Student: The target is a bacterial Mor transcription activator domain-containing protein.

Target sequence: MISEDLERTIRTALSSAGIAQAEHVAASIMRAIRAEFEGESIYIDRQCSARVAERNRIIARAIADNASIDRLASRFGVTARLIRMIRAQYRQGRITP

Starting nanobody: QVQLQESGGGLVQAGGSLRLSCAKSGRTFGLALMGWFRQAPGKEREFVAAIVLSSGSTNYADSVKGRFTILRDKGMNTAYLQMNSLEPEDTAVYYCAALVVDLRRVEATVFWGQGTQVTVSS

Here is the predicted structure of the unmutated complex.
Amino acid sequence: MISEDLERTIRTALSSAGIAQAEHVAASIMRAIRAEFEGESIYIDRQCSARVAERNRIIARAIADNASIDRLASRFGVTARLIRMIRAQYRQGRITP
Amino acid sequence: QVQLQESGGGLVQAGGSLRLSCAKSGRTFGLALMGWFRQAPGKEREFVAAIVLSSGSTNYADSVKGRFTILRDKGMNTAYLQMNSLEPEDTAVYYCAALVVDLRRVEATVFWGQGTQVTVSS
Repeated sequence: MISEDLERTIRTALSSAGIAQAEHVAASIMRAIRAEFEGESIYIDRQCSARVAERNRIIARAIADNASIDRLASRFGVTARLIRMIRAQYRQGRITP
Repeated sequence: QVQLQESGGGLVQAGGSLRLSCAKSGRTFGLALMGWFRQAPGKEREFVAAIVLSSGSTNYADSVKGRFTILRDKGMNTAYLQMNSLEPEDTAVYYCAALVVDLRRVEATVFWGQGTQVTVSS
């Protein structure tokens, strides 16, 4: 899940910085991010997930057509690591174009 | 791209108070949290306090609970650390930190200030 991936990334950054209780703080930040967007007309988990899911389906289709990881990262403004993660999900059948 | 500038440090008597400020400059998109760390000579850097800028949710090290309060301004570009009932053991260089989150890239990065000295005399 994208929100789980973001929470893990935040936790890792906090832990690397030496912030105590990084797991608790990361969860608190995620609650605040979700609440901020859910209190407006944009429901962040649903809208973020829908936009990300559509983006990831487009990326998976391009991967199926042998598109370059570096080109996809540049085209979509994302990291090559994210593209490789999507490729893994595609190969595992967890995402279909 | 985020630059942090601390101010408000100095020399204070035990039992006294100081307020530290941390002003953020540069690009502000994705700023999620500001916090404070401290490092005494010969010791490792220690977490002090953090505030989630959007919600105001706070987290403190046990050693400062009840004595220190982290605050933010209305514009969410400045964090403050109100330090009360200061003890000689609070003597350290205090560093501001900021967490910037990029939702599109699913990335998080911590930026650090230069530090400000707090010295608590007995």

Tutor: Every structure and outcome here comes from a model's prediction rather than an experiment.

Student: Numbering sequentially along each chain, the first round is Leu33Val/Val110Glu. The binder's Leu33, in CDR1, rests on target Ile29, and Val110, in CDR3, on target Ala13 and Ala17. Is binding gained or reduced?

Tutor: Reduced, in the prediction, and no reliable pose emerges. A charge may sit badly against those alanines, or valine may fall short of Ile29. The starting design remains the baseline.

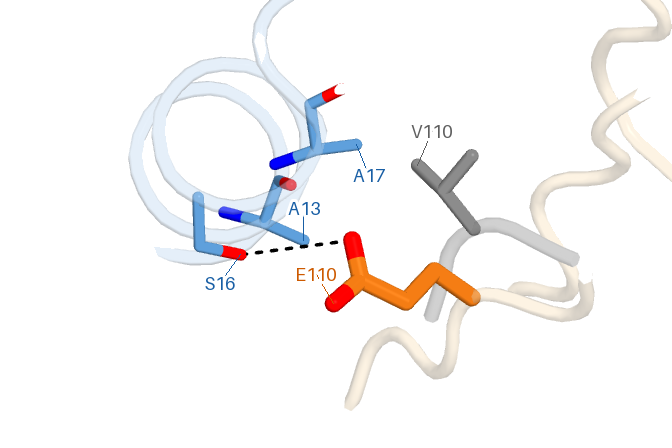
Val110Glu near target Ala13, Ser16 and Ala17, with the old side chain gray, the new one orange and target residues blue. Dashes in these pictures mark polar contacts in a single prediction; the text goes by what most predictions agree on, which may be fewer bonds.

Student: Next is Ala32Tyr/Ser54Ala. Binder Ala32 grazes target Ile29, while Ser54, in CDR2, grazes target Ala32 and Glu36. Does this make the association less stable?

Tutor: No, it is predicted to become far more stable, and this becomes the baseline. Tyr32 lies against target Ile29, Ala32 and Ile33 and hydrogen-bonds to Glu36, while Ala54 only brushes target Ala32. Binder Val101 loses target Leu6, and Val110 loses Ala13. Tyrosine plausibly suits a greasy helix face with an acidic edge, but the gain belongs to the pair.

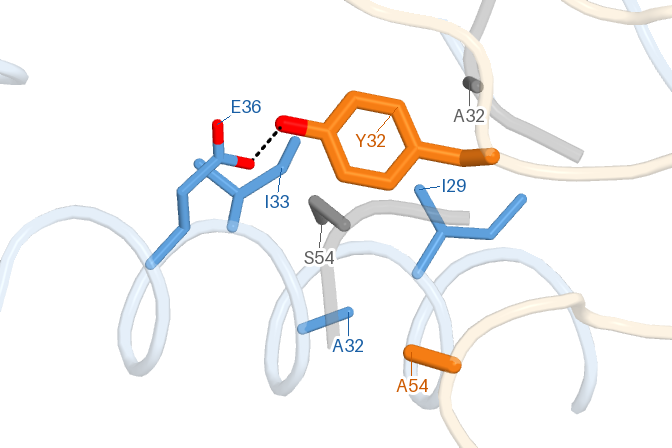
Ala32Tyr/Ser54Ala with target Ile29, Ala32, Ile33 and Glu36.

Student: Binder Asn59 touches target Ala20 and hydrogen-bonds to its backbone; Leu103, in CDR3, contacts target Leu6, Ile33 and Phe37. Does Asn59Asp/Leu103Ser weaken the interaction?

Tutor: Yes, the model weakens it, so the baseline stays. Asp59 lies against target Val25 without that hydrogen bond, and Ser103 hardly reaches Leu6 and Ile33. Small, polar serine probably covers this hydrophobic patch poorly, though either loss could matter.

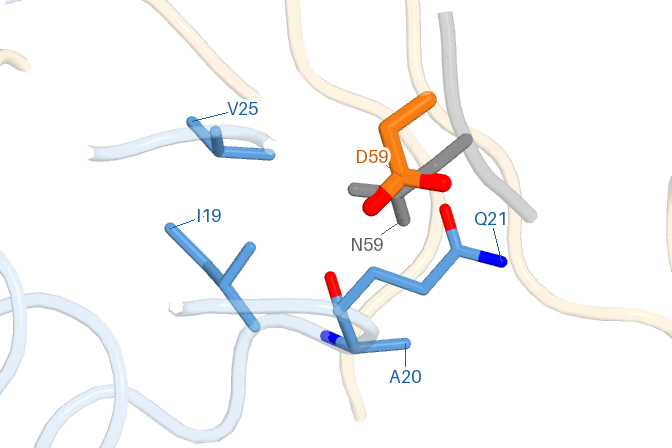
Asn59Asp near target Ile19, Ala20, Gln21 and Val25.

Student: Ala108, in CDR3, sits against target Thr9 and Ile10. Does Ala108Tyr reduce the binder's affinity?

Tutor: Yes, predicted affinity falls sharply, with no trustworthy pose, and we drop it. Alanine apparently fits so close to the target helix that a ring has no room.

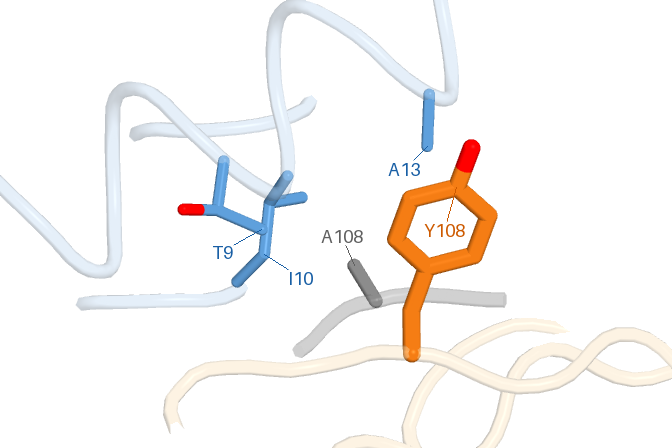
Ala108Tyr beside target Thr9, Ile10 and Ala13.

Student: Val52, in CDR2, contacts target Ser28 and Ile29, while binder Arg105 has no steady partner. Is Val52His/Arg105Trp harmful or helpful?

Tutor: Harmful, the predictions suggest, so neither is kept. His52 retains both contacts and hydrogen-bonds to Ser28 and its backbone. Trp105 skims target Arg51, and binder Leu33 gains Val25. These contacts don't explain the decline; extra hydrogen bonds evidently guarantee nothing.

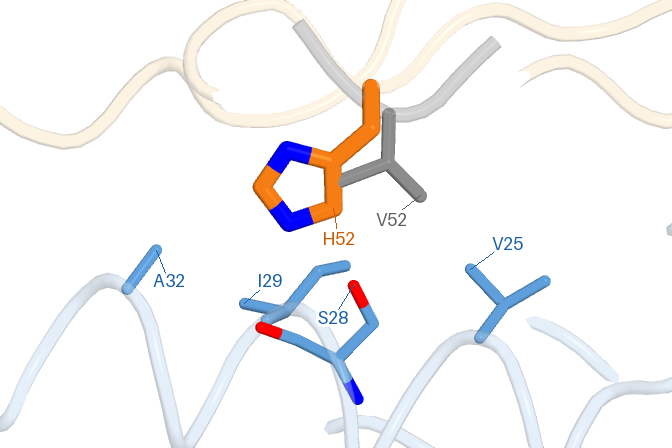
Val52His with target Val25, Ser28, Ile29 and Ala32.

Student: Val52Leu/Val101Phe enlarges that same valine on target Ser28 and Ile29, plus a CDR3 valine on target Ile10. Is binding gained or reduced?

Tutor: Greatly reduced in the model, which cannot place the binder reliably. Both side chains remain hydrophobic, so crowding at one or both sites is a reasonable guess. The valines stay.

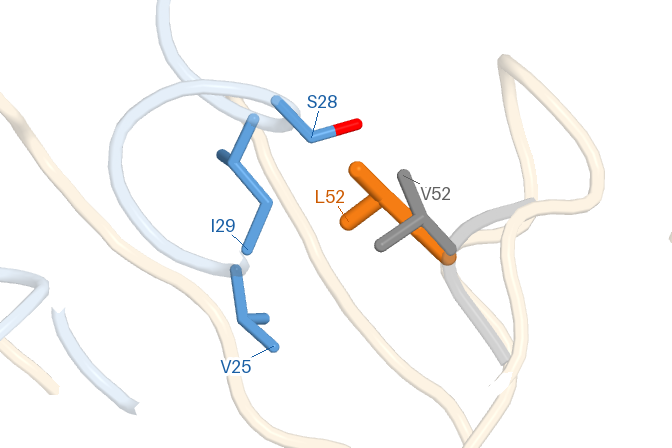
Val52Leu overlaid on the baseline pose, near target Val25, Ser28 and Ile29.

Student: Binder Tyr32 covers target Ile29, Ala32 and Ile33 and bonds to Glu36; Leu103 meets target Leu6, Ile33 and Phe37. Does Tyr32Ala/Leu103Ile make the association less stable?

Tutor: No, computed stability is about the same, and the baseline stands. The binder's alanine keeps only Ile29, but Ile103 adds target Ile44 to leucine's partners, and Val101 regains Leu6. Those gains may offset the loss; either way, tyrosine is not indispensable.

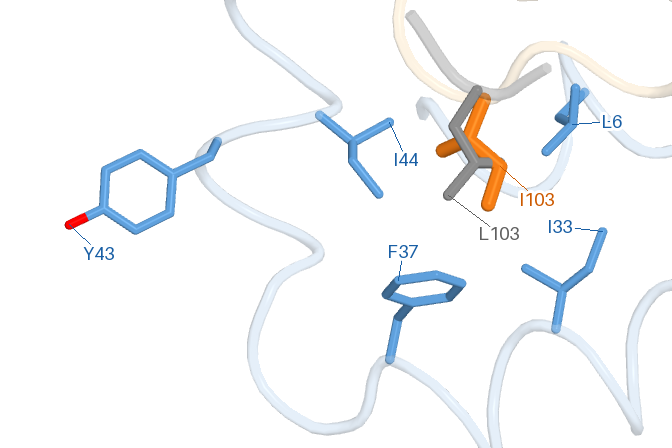
Leu103Ile among target Leu6, Ile33, Phe37, Tyr43 and Ile44.

Student: Asn59, in CDR2, has its contact and backbone hydrogen bond with target Ala20. Does Asn59Lys weaken the interaction?

Tutor: No, the predicted interaction is essentially unaffected. Lys59 instead hydrogen-bonds to target Gln21 and His24 and leans on His24. It seems an even trade of polar contacts, and asparagine stays.

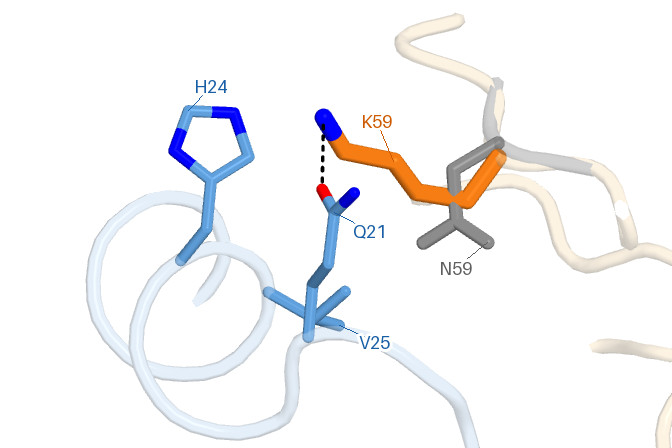
Asn59Lys near target Gln21, His24 and Val25, with the old binder overlaid on the new pose.

Student: Tyr32Leu/Leu103Ile again replaces the tyrosine bonded to target Glu36 and the leucine on target Leu6, Ile33 and Phe37. Does it reduce affinity?

Tutor: Yes, modelled affinity drops, and it is set aside. The pose shifts: Leu32 touches Ile29 and Ile33, Ile103 only Leu6 and Ile33, and binder Phe29 reaches target Asp45. Only position 32 differs from Tyr32Ala/Leu103Ile, so leucine fares worse there than alanine, perhaps by adding bulk without a hydrogen bond.

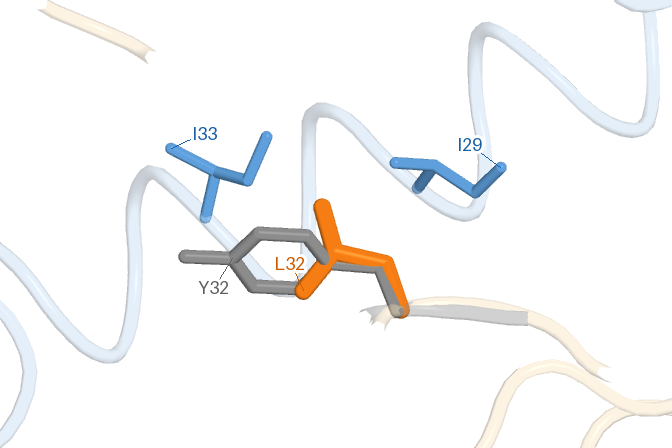
Tyr32Leu near target Ile29 and Ile33, with the old binder overlaid on the new pose.

Student: Binder Tyr32 spans the target helix from Ile29 to Glu36, and Val106, in CDR3, contacts target Asp5 and Leu6. Is Tyr32Ile/Val106Gly harmful or helpful?

Tutor: Very harmful, by prediction, with no dependable pose, so both are discarded. Isoleucine cannot bond to Glu36, while glycine removes a packing side chain and may loosen the loop. Their effects can't be separated.

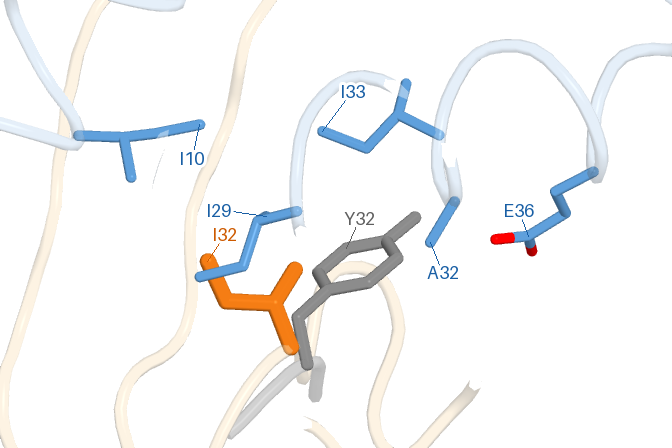
Tyr32Ile overlaid on the baseline pose, near target Ile10, Ile29, Ala32, Ile33 and Glu36.

Student: Binder Val106 lies on target Asp5 and Leu6, and Ala108 on Thr9 and Ile10. Is binding gained or reduced with Val106Ile/Ala108Leu?

Tutor: Predicted binding is much reduced, and the pose is uncertain. I suspect crowding at 108, given the result with tyrosine alone, though Ile106 may contribute. The baseline holds.

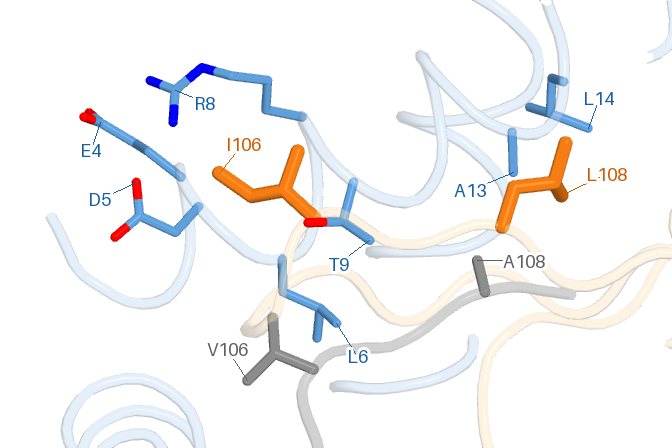
Val106Ile/Ala108Leu overlaid on the baseline pose, near target Asp5, Leu6, Thr9 and Ala13.

Student: Leu99, in CDR3, only lightly touches target Ile10, Ala13, Leu14 and Ile29. Does Leu99Ser make the association less stable?

Tutor: Yes, far less stable in the model, with no convincing pose, so leucine stays. Light contacts can still matter: it may fill a hydrophobic space between the target helices or support the shape of CDR3.

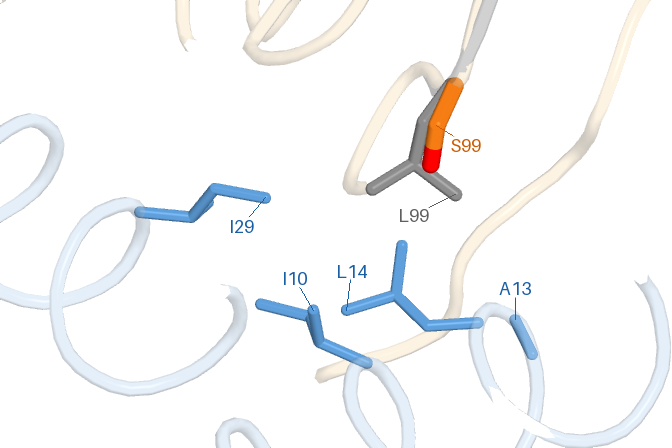
Leu99Ser overlaid on the baseline pose, near target Ile10, Ala13, Leu14 and Ile29.

Student: Binder Val110 now rests on just target Ala17. Does Val110Phe weaken the interaction?

Tutor: No, the predicted interaction tightens, giving a new baseline. Phe110 covers target Ala13, Leu14, Ala17 and Ile19, although the binder's framework Phe37 loses Gly18. The ring probably fills a nonpolar hollow where the helix ends, which would also fit the poor showing of the glutamate variant.

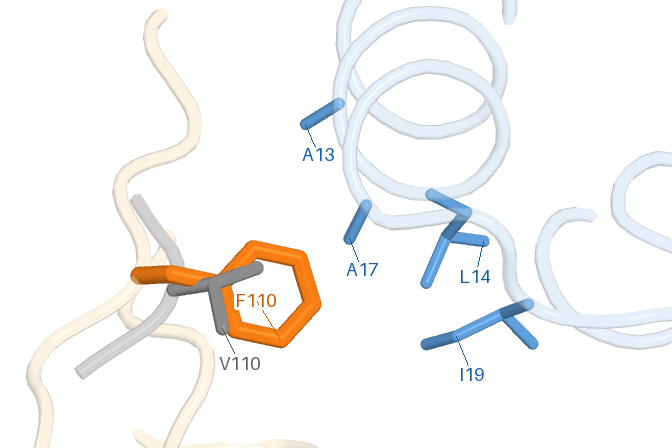
Val110Phe with target Ala13, Leu14, Ala17 and Ile19.

Student: Binder Leu103 still contacts target Leu6, Ile33 and Phe37. Does Leu103Tyr reduce affinity?

Tutor: No, computed affinity stays about as it is, and leucine is retained. Tyr103 keeps Phe37 and trades the others for Ile44, while binder Val101 picks up Leu6. This patch seems to accommodate different shapes that offer nonpolar surface.

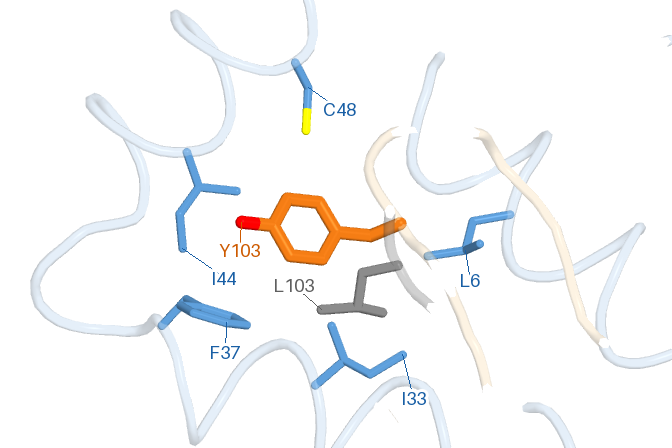
Leu103Tyr near target Leu6, Ile33, Phe37, Ile44 and Cys48.

Student: Binder Tyr32 currently touches target Ile29 and Ile33 and bonds to Glu36; Ala108 faces Thr9 and Ile10. Is Tyr32Ile/Ala108Asp harmful or helpful?

Tutor: Strongly harmful in the prediction, which settles on no pose, so neither is adopted. Aspartate would push a charge into an apparently tight space, but Ile32 has also appeared in another poor pair, so blame is uncertain.

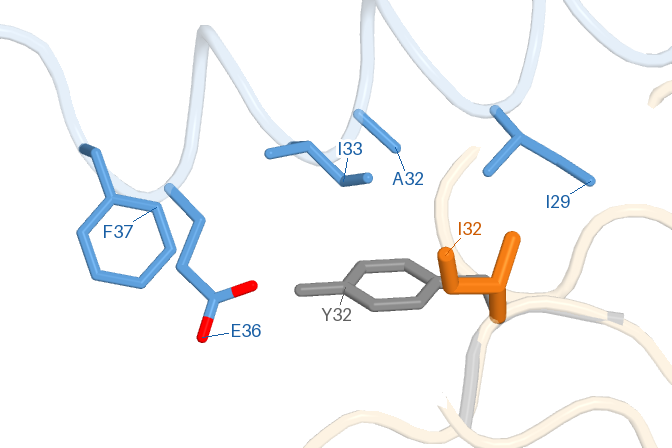
Tyr32Ile overlaid on the baseline pose, near target Ile29, Ala32, Ile33, Glu36 and Phe37.

Student: Binder Leu33 leans on target Ile29, and Ser57, in CDR2, brushes target His24 and Ser28. Is binding gained or reduced with Leu33Pro/Ser57Gly?

Tutor: Heavily reduced, as modelled, with no credible placement. Proline restricts the backbone and glycine frees it, so either could distort its loop. Like valine, proline also offers Ile29 less reach. We keep the baseline.

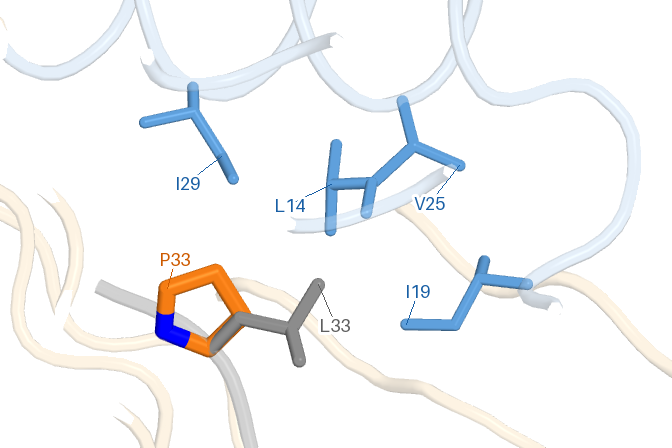
Leu33Pro overlaid on the baseline pose, near target Leu14, Ile19, Val25 and Ile29.

Student: Tyr32Phe removes only the hydroxyl from the binder residue touching target Ile29, Ile33 and Glu36. Does the association become less stable?

Tutor: Yes, it is predicted to be less stable, so tyrosine stays. Phe32 contacts target Ile29, Ala32 and Ile33, and Val101 gains Leu6, but the Glu36 hydrogen bond is gone. A bulky residue here seems to need that polar tip, whereas small alanine, alongside Ile103, manages without it.

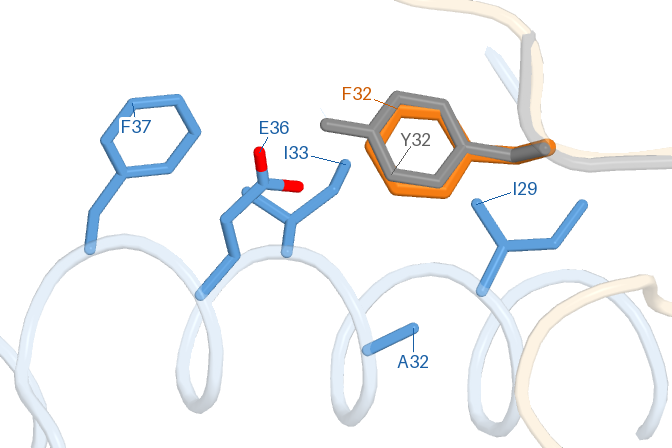
Tyr32Phe with target Ile29, Ala32, Ile33, Glu36 and Phe37.

Student: Binder Val106 sits against target Asp5 and Leu6. Does Val106Leu weaken the interaction?

Tutor: No, the model leaves it essentially unaffected, and the baseline is unchanged. Leu106 keeps Leu6 and exchanges Asp5 for Ile2, while binder Leu99 settles against target Leu14. Covering Leu6 may be what counts here.

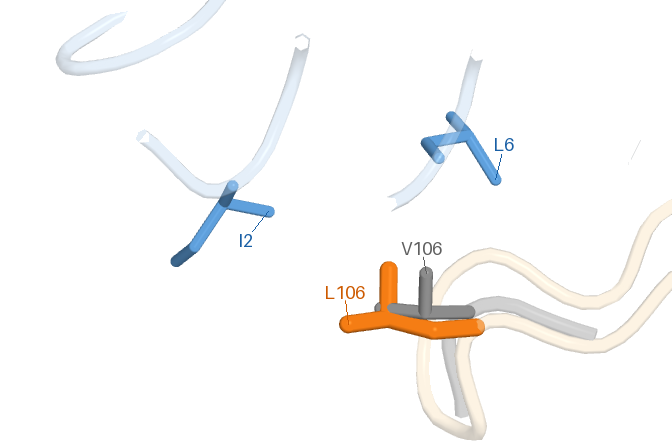
Val106Leu near target Ile2 and Leu6, with the old binder overlaid on the new pose.

Student: Ser55, in CDR2, grazes target Ser28, and Leu103 meets target Leu6, Ile33 and Phe37. Does Ser55Asp/Leu103Val reduce affinity?

Tutor: No, it raises predicted affinity and becomes the baseline. Val103 keeps the same partners, and Asp55 lightly touches target Ser28 and Arg31. Attraction to the arginine or a neater valine fit could help, but the contacts change little and neither replacement is tested alone.

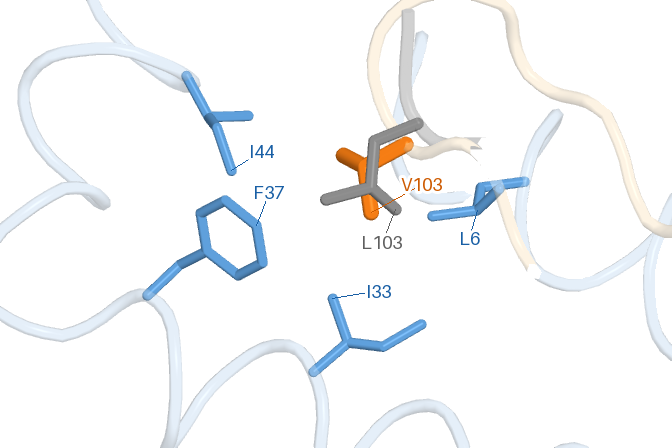
Leu103Val with target Leu6, Ile33, Phe37 and Ile44.

Student: Which design comes out best overall?

Tutor: That last baseline, carrying Ala32Tyr/Ser54Ala/Ser55Asp/Leu103Val/Val110Phe. It is predicted to bind far better than the start, with moderate confidence in the interface.

Final sequence: QVQLQESGGGLVQAGGSLRLSCAKSGRTFGLYLMGWFRQAPGKEREFVAAIVLADGSTNYADSVKGRFTILRDKGMNTAYLQMNSLEPEDTAVYYCAALVVDVRRVEATFFWGQGTQVTVSS

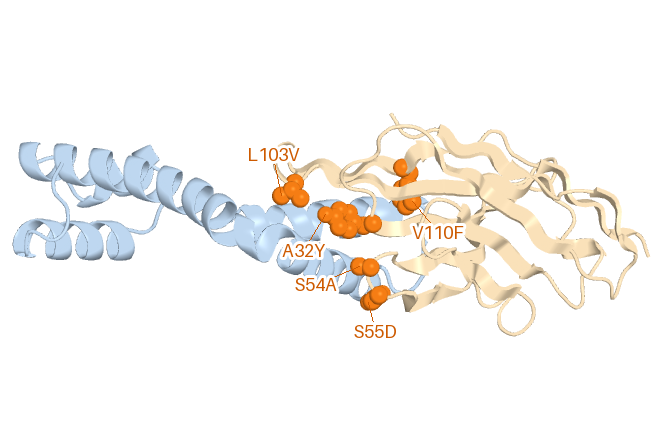
The final complex, with the target pale blue, the binder pale orange and side chains that differ from the start as orange spheres.

Student: So what does this target want from a binder?

Tutor: The predictions favor hydrophobic side chains of the right size against its helices. In the binder's CDR3, that means phenylalanine at 110 over target Ala13, Leu14, Ala17 and Ile19, leucine at 99 near Leu14, and little alanine at 108 against Thr9 and Ile10. Val101, Val103 and Val106 gather around target Leu6, with Val103 also reaching Ile33 and Phe37. Positions 103 and 106 accept some variation in shape.

Binder Tyr32, Leu33 and Val52 cover target Ile29, and the tyrosine's bond to Glu36 makes it preferable to phenylalanine. Binder framework Phe37 and Phe47 meet the target loop around Ile19. Polar groups fit at the margins: binder Arg104 bonds to target Tyr43, Asp55 lies near Arg31, and 59 takes asparagine or lysine.

The predictions argue against bulk at binder position 108, serine at 99, and large, purely hydrophobic residues at 32. From paired replacements, they more tentatively discourage charge at 108 or 110, serine at 103, larger residues at 52 or 101, and proline or glycine at contacting loop positions.